Biochemist: The target is a DUF7344 domain-containing protein from Natrialbaceae: MTDQTLDRVFSTLGDSRRRLVCRHLARADEHVVSVGELSAFVADARTERSSAPSDDRRSRIATRLYHVHLPALDDADIVDYDAKNESVAIDSAFPIAVDLLRSVDDRPERPDGAPTID

The starting design is a 94-residue minibinder: SKEEDEKNDKKLDVILLKIFKKYLKAYNNFIAAYKAGASLKKLEKLLAEVLKFVDQFRAVRKKQAAPTPVSSALFDALINNFNRALDIVDEVDN

Predicted structure:
């Protein structure tokens, strides 16, 4: 693993929506996931259950996934994004991405918590 | 060969830079319209123009045998700007 690979993974995981995609892939037992499944998952995760997103907003979530997030994850070798078949598979840098996300997700809150100090 | 791939990839960098300049012009038009208080419908029309150049850039970049430092830097900038443009439209839509 090179410093360039690590820099790419860090930079790519700076966006919460790309982190959502990686977390979903980490929970899947499958090697390949459809883009439609990812789009639905991201849409559900970003909206409250009491209010379904409009068709325009759902379309923009899919557009962002197709043209921003999946290409960025693919470029970092975290996923293999096949736009023709609308599928996503894990790739060589995925274990690095998962390790980073698990270290953040498992980090305990500060014992005194910022709000309780005030 | 590896040498011919590297030469072709560098030639593709020239084409990618030309597309990136058109992309930046479209992106700057979108940002200017946003700062001027343009309607959602106008912003969505301008965003479609930006997306056209995103698609053109990606299509040419896929022809590279391997990414170059130039194409990687241009790709990063293009993707980050487009993501911001989508954030802007989401904000205006609310």
């Amino acid at each position: 693993m090179t410093d360039q690979t690590l820099d790419r993974v860090f930079s790519t995981l700076g966006d919460s929506r790309r982190r959502l995609v990686c977390r979903h892939l980490a929970r899947a037992d499958e090697h390949v996931v459809s883009v439609g499944e990812l789009s639905a998952f991201v849409a559900d995760a970003r909206t409250e259950r009491s209010s379904a997103p409009s068709d325009d907003r759902r379309s923009r979530i899919a557009t962002r996934l197709y043209h921003v997030h999946l290409p960025a994850l693919d470029d970092a070798d975290i996923v293999d994004y096949d736009a023709k078949n609308e599928s996503v598979a894990i790739d060589s840098a995925f274990p690095i991405a998962v390790d980073l996300l698990r270290s953040v997700d498992d980090r305990p809150e500060r014992p005194d918590g910022a709000p309780t100090i005030d | 060969s590896k040498e011919e791939d590297e030469k072709n990839d560098k030639k593709l960098d020239v084409i990618l830079l030309k597309i990136f300049k058109k992309y930046l012009k479209a992106y700057n038009n979108f940002i200017a319209a946003y700062k001027a208080g343009a309607s959602l419908k106008k912003l969505e029309k301008l965003l479609a123009e930006v997306l056209k150049f995103v698609d053109q850039f990606r299509a040419v970049r896929k022809k590279q045998a391997a990414p170059t430092p130039v194409s990687s830097a241009l790709f990063d900038a293009l993707i980050n700007n487009f993501n911001r443009a989508l954030d802007i439209v989401d904000e205006v839509d609310n």

Where do they meet?

Structural biologist: Binder helices 2 and 3 face a mostly helical site that includes the target's Arg60, Thr63, Arg64, His67, Val68, Pro71 and Asp75. All structures and outcomes here are computed, not measured, and real binding may differ. Each variant is compared with the parent sequence, the best design so far.

Biochemist: The binder's Asp76, on helix 3, forms a salt bridge with target Arg8. Does changing aspartate 76 to glycine raise binding?

Structural biologist: It doesn't; predicted binding is about flat. Glycine makes no lasting target contact, so that bridge seems dispensable.

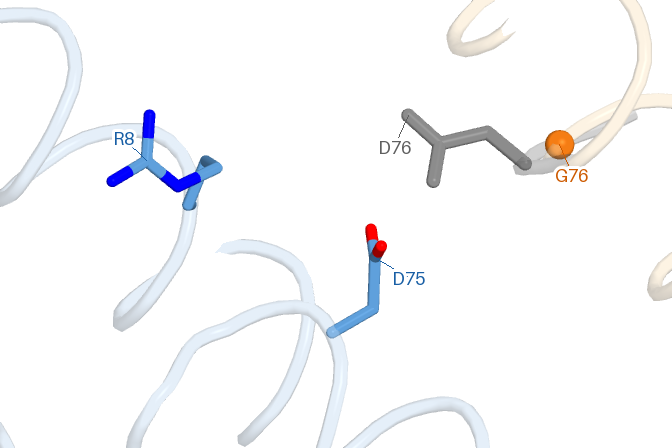
Aspartate 76 (gray) to glycine (orange), with target Arg8 and Asp75 (blue). The close-ups each come from a single predicted structure, whose polar contacts are dashed; the description keeps to bonds found in a majority of the models.

Biochemist: On helix 2, Arg58 rests against target Pro71. Does arginine 58 to leucine tighten or loosen the modelled complex?

Structural biologist: It tightens it, and Leu58 joins the parent sequence. Leucine keeps the contact, and its hydrocarbon side chain probably suits the nonpolar proline ring better than a charged one does.

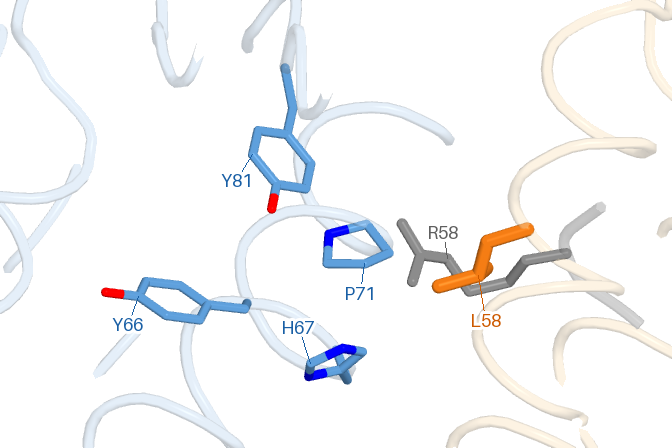
Arginine 58 to leucine, near target His67 and Pro71.

Biochemist: Ile79, on helix 3, touches target Val68. True or false: isoleucine 79 to glutamine would favor binding.

Structural biologist: False; it is predicted to disfavor binding. Glutamine still meets Val68 and adds a hydrogen bond to the target's His67 backbone, which apparently cannot compensate for a less hydrophobic contact.

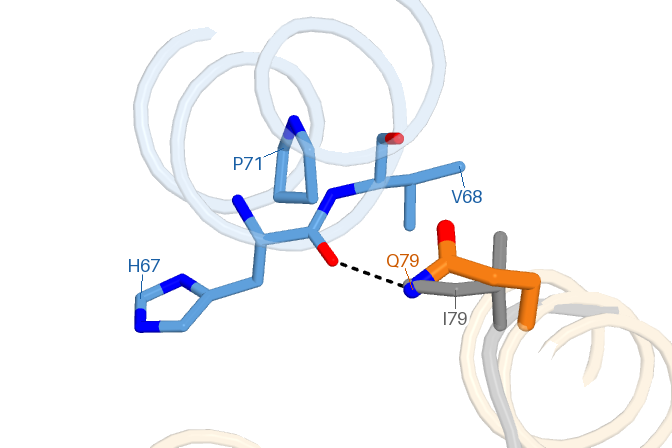
Isoleucine 79 to glutamine, near target His67 and Val68.

Biochemist: Farther along helix 3, Asp90 forms salt bridges with target Arg60 and Arg64. With aspartate 90 to tryptophan, does the binder hold on more tightly?

Structural biologist: Seemingly not; its modelled grip loosens greatly. Tryptophan lies against both arginines without pairing with their charges, and binder Phe82 and Val89 each lose a contact. Lost charge and added bulk may both matter.

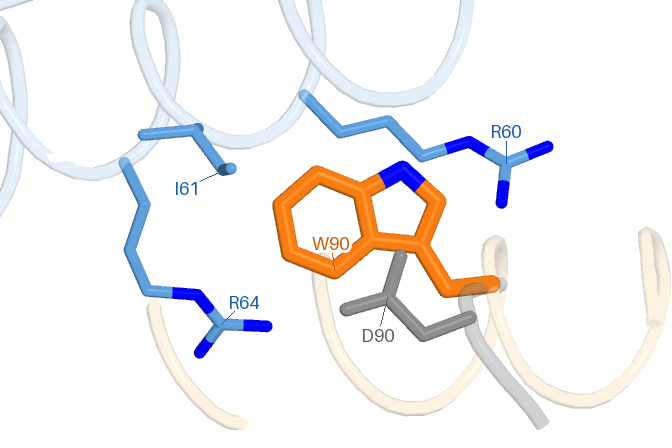
Aspartate 90 to tryptophan, near target Arg60 and Arg64.

Biochemist: Phe75, on helix 3, covers target Pro71, Ala72 and Asp75. Is phenylalanine 75 to alanine likely to strengthen binding?

Structural biologist: No, predicted binding is far weaker. Alanine keeps none of those contacts, presumably being too short, and binder Phe82 loses touch with target Val68.

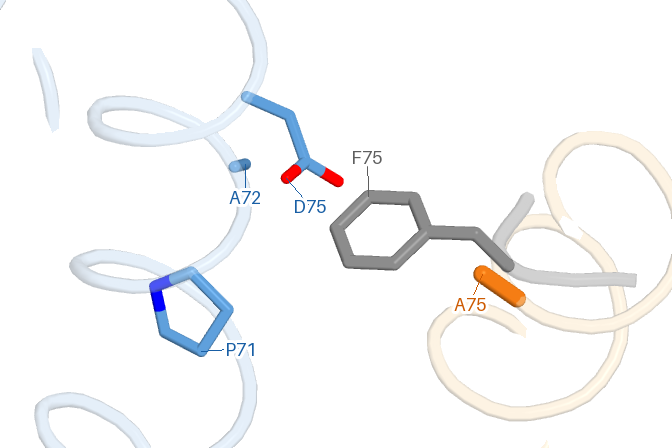
Phenylalanine 75 to alanine, near target Pro71, Ala72 and Asp75.

Biochemist: The binder's Val70, on helix 3, has no consistent target partner. What happens with valine 70 to isoleucine?

Structural biologist: Nothing really; computed binding is roughly unchanged. Isoleucine finds no partner either, as expected away from the interface.

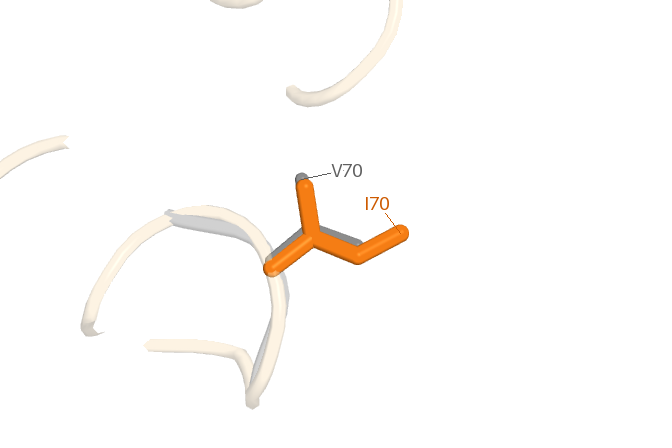
Valine 70 to isoleucine, with no target residue close enough to show.

Biochemist: Asp93, at the end of helix 3, forms salt bridges with target Arg57 and Arg60. Does aspartate 93 to valine raise binding?

Structural biologist: It doesn't; it lowers predicted binding sharply. Valine still touches Arg60, but both bridges disappear, as does the one from binder Glu44 to Arg60. These arginines appear to need a negative partner.

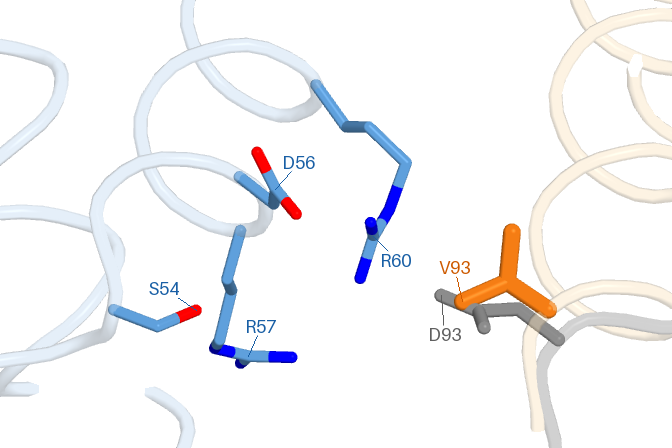
Aspartate 93 to valine, near target Arg57 and Arg60.

Biochemist: Val54, on helix 2, sits against target His67. In the model, does valine 54 to methionine tighten or loosen the complex?

Structural biologist: It loosens it. Methionine touches the same histidine, so the contacts don't explain the difference.

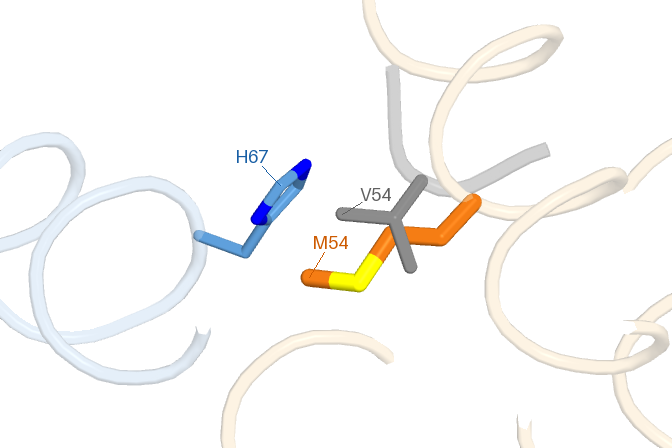
Valine 54 to methionine, near target His67.

Biochemist: Back to the binder's Phe75, over target Pro71, Ala72 and Asp75. True or false: phenylalanine 75 to tryptophan would favor binding.

Structural biologist: False; the prediction strongly disfavors it. Tryptophan only grazes target His67, and other contacts go, including binder Leu58 against Pro71. With alanine also faring badly, this patch seems sized for phenylalanine.

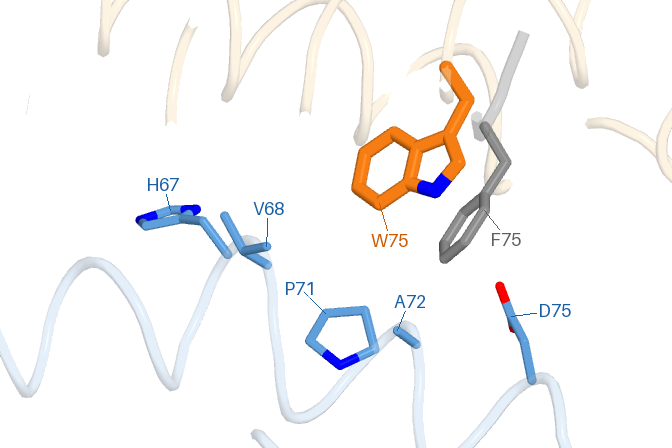
Phenylalanine 75 to tryptophan, near target His67, Pro71 and Ala72.

Biochemist: The binder's Asp90 pairs with target Arg60 and Arg64. Does the aspartate 90 to asparagine variant hold on more tightly?

Structural biologist: Seemingly not; its predicted grip loosens. One hydrogen bond to Arg60 replaces two salt bridges. Asparagine is nearly the same size as aspartate, which suggests the charge itself matters.

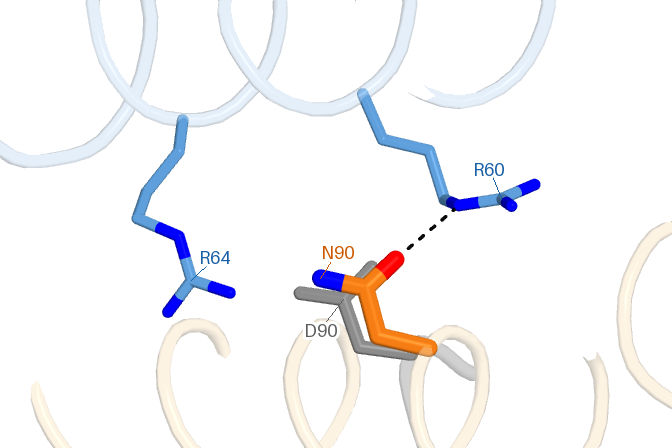
Aspartate 90 to asparagine, near target Arg60 and Arg64.

Biochemist: Leu86, on helix 3, leans on target Arg64. Is leucine 86 to phenylalanine likely to strengthen binding?

Structural biologist: Yes, the predicted gain is large, and Phe86 enters the parent sequence. The ring reaches target Arg60, Thr63, Arg64 and Val68, while binder Asn83 gains a hydrogen bond to target Asp15. A broad, flat side chain probably fills the space along the arginines more completely.

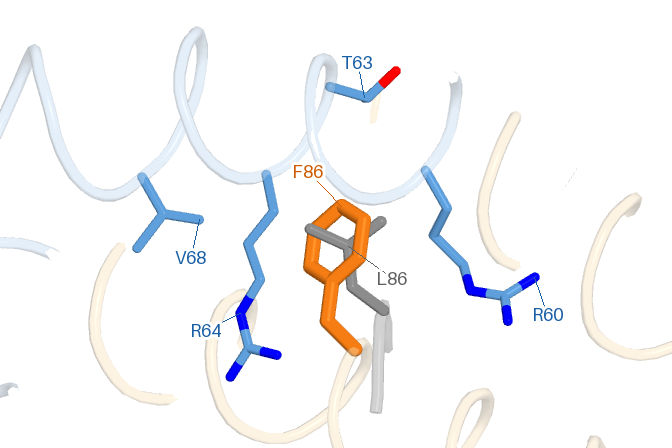
Leucine 86 to phenylalanine, near target Arg60, Thr63, Arg64 and Val68.

Biochemist: The binder's Ile79 contacts target Val68. What happens if we go with isoleucine 79 to arginine?

Structural biologist: Predicted binding gets much weaker. The modelled arrangement is too uncertain to read contacts from, but together with glutamine, the result suggests this position prefers a nonpolar side chain.

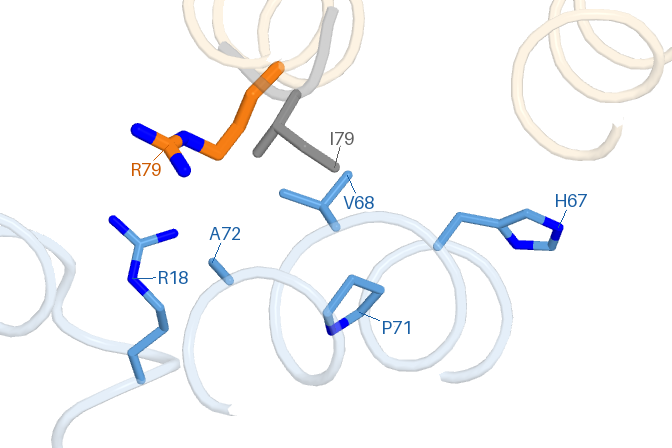
Isoleucine 79 to arginine, near target Arg18, His67 and Val68.

Biochemist: Leu51, on helix 2, lies against target Thr63 and His67. Does leucine 51 to histidine raise binding?

Structural biologist: It doesn't; computed binding falls steeply. The new histidine touches and hydrogen-bonds to His67 but no longer meets Thr63. Leucine's nonpolar fit is probably worth more than that bond.

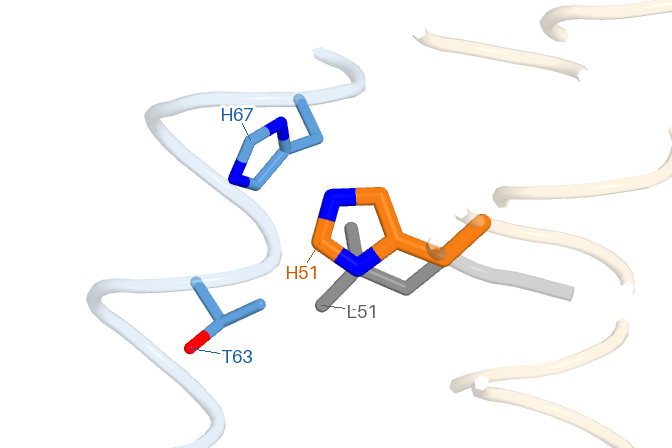
Leucine 51 to histidine, near target Thr63 and His67.

Biochemist: The binder's Phe86 spans target Arg60, Thr63, Arg64 and Val68. Does phenylalanine 86 to isoleucine tighten or loosen the modelled complex?

Structural biologist: It loosens it greatly. Isoleucine reaches only the arginines, and the bond from binder Asn83 to target Asp15 is among the other losses. Like leucine, it is hydrophobic but seems to lack the ring's reach.

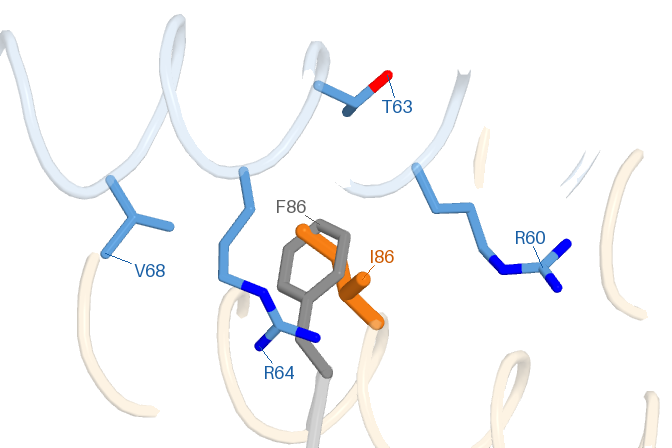
Phenylalanine 86 to isoleucine, near target Arg60, Thr63, Arg64 and Val68.

Biochemist: Asp87, on helix 3, makes a salt bridge with target Arg64. True or false: aspartate 87 to histidine would favor binding.

Structural biologist: False; binding is expected to weaken. Histidine only brushes Arg64 and, being mostly neutral, is probably a poor substitute for a carboxylate.

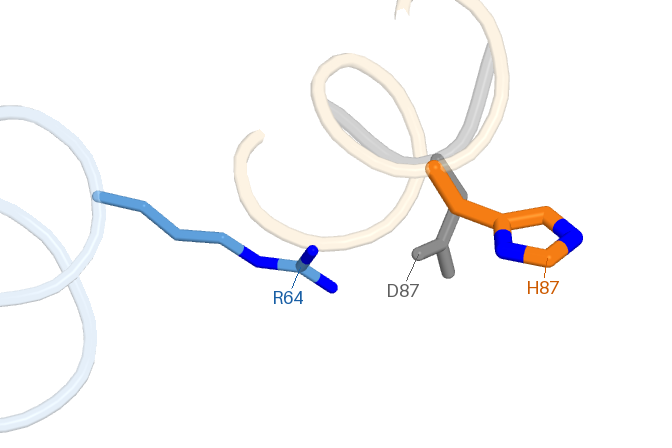
Aspartate 87 to histidine, near target Arg64.

Biochemist: The binder's Asp93 bridges target Arg57 and Arg60, with a backbone hydrogen bond to Arg57 too. Does aspartate 93 to threonine give a firmer hold?

Structural biologist: Seemingly not; the computed hold slackens. Threonine makes only glancing contact with Arg60. As with valine, the missing charge is the likely cause.

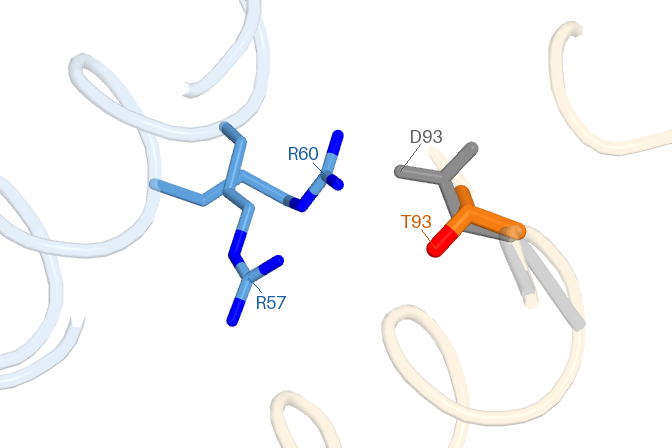
Aspartate 93 to threonine, near target Arg57 and Arg60.

Biochemist: Val89, on helix 3, rests on target Arg60. Is valine 89 to glutamine likely to strengthen binding?

Structural biologist: No, it is predicted to weaken it severely. No reliable arrangement emerges, so contacts can't explain why; a longer, polar side chain may simply fit poorly.

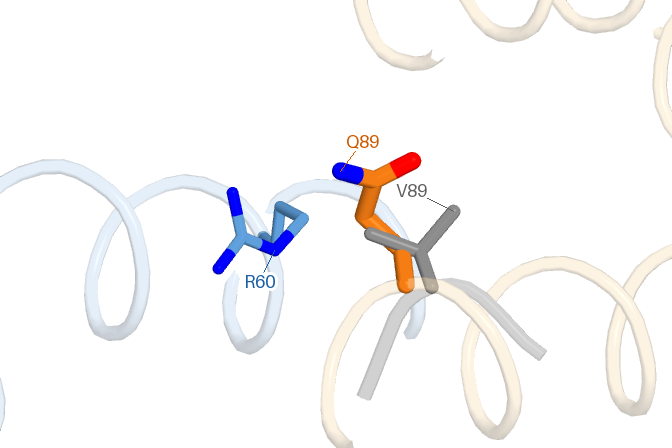
Valine 89 to glutamine, near target Arg60.

Biochemist: Phe82, on helix 3, touches target His67 and Val68. What happens with phenylalanine 82 to threonine?

Structural biologist: Predicted binding improves, and Thr82 is carried forward. Threonine keeps only Val68. Binder Val54 now meets His67 and binder Asp90 gains a salt bridge with target Arg17, though binder Leu51 and Lys62 lose contacts with target Thr63 and Asp74, respectively. The smaller residue may let the helices settle more favorably.

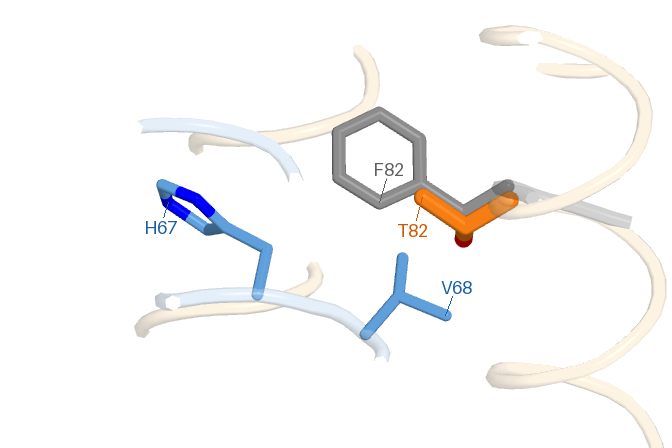
Phenylalanine 82 to threonine, near target His67 and Val68.

Biochemist: Which variant ranks best overall?

Structural biologist: The one combining arginine 58 to leucine, leucine 86 to phenylalanine and phenylalanine 82 to threonine. It is predicted to bind far better than the start, with a confidently modelled interface: SKEEDEKNDKKLDVILLKIFKKYLKAYNNFIAAYKAGASLKKLEKLLAEVLKFVDQFLAVRKKQAAPTPVSSALFDALINNTNRAFDIVDEVDN

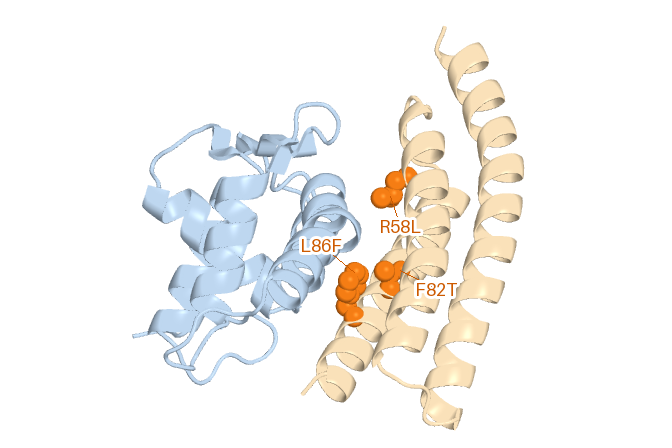
The final complex, with the target pale blue, the binder pale orange and the changed side chains as orange spheres.

Biochemist: So what does this target want from a binder?

Structural biologist: The predictions favor aspartates at binder positions 87, 90 and 93, facing the target's cluster of Arg57, Arg60 and Arg64. They also favor closely fitted nonpolar side chains: Phe86 across the target surface from Arg60 to Val68, Phe75 and Leu58 on target Pro71, Ile79 on target Val68, Leu51 and Val54 on target His67, and Val89 on target Arg60. At binder position 82, small threonine beats phenylalanine, while positions 70 and 76 tolerate the changes tried.

The predictions argue against removing those three negative charges, putting polar or charged residues at 51, 79 or 89, lengthening Val54, shrinking Phe86, or making Phe75 either smaller or larger.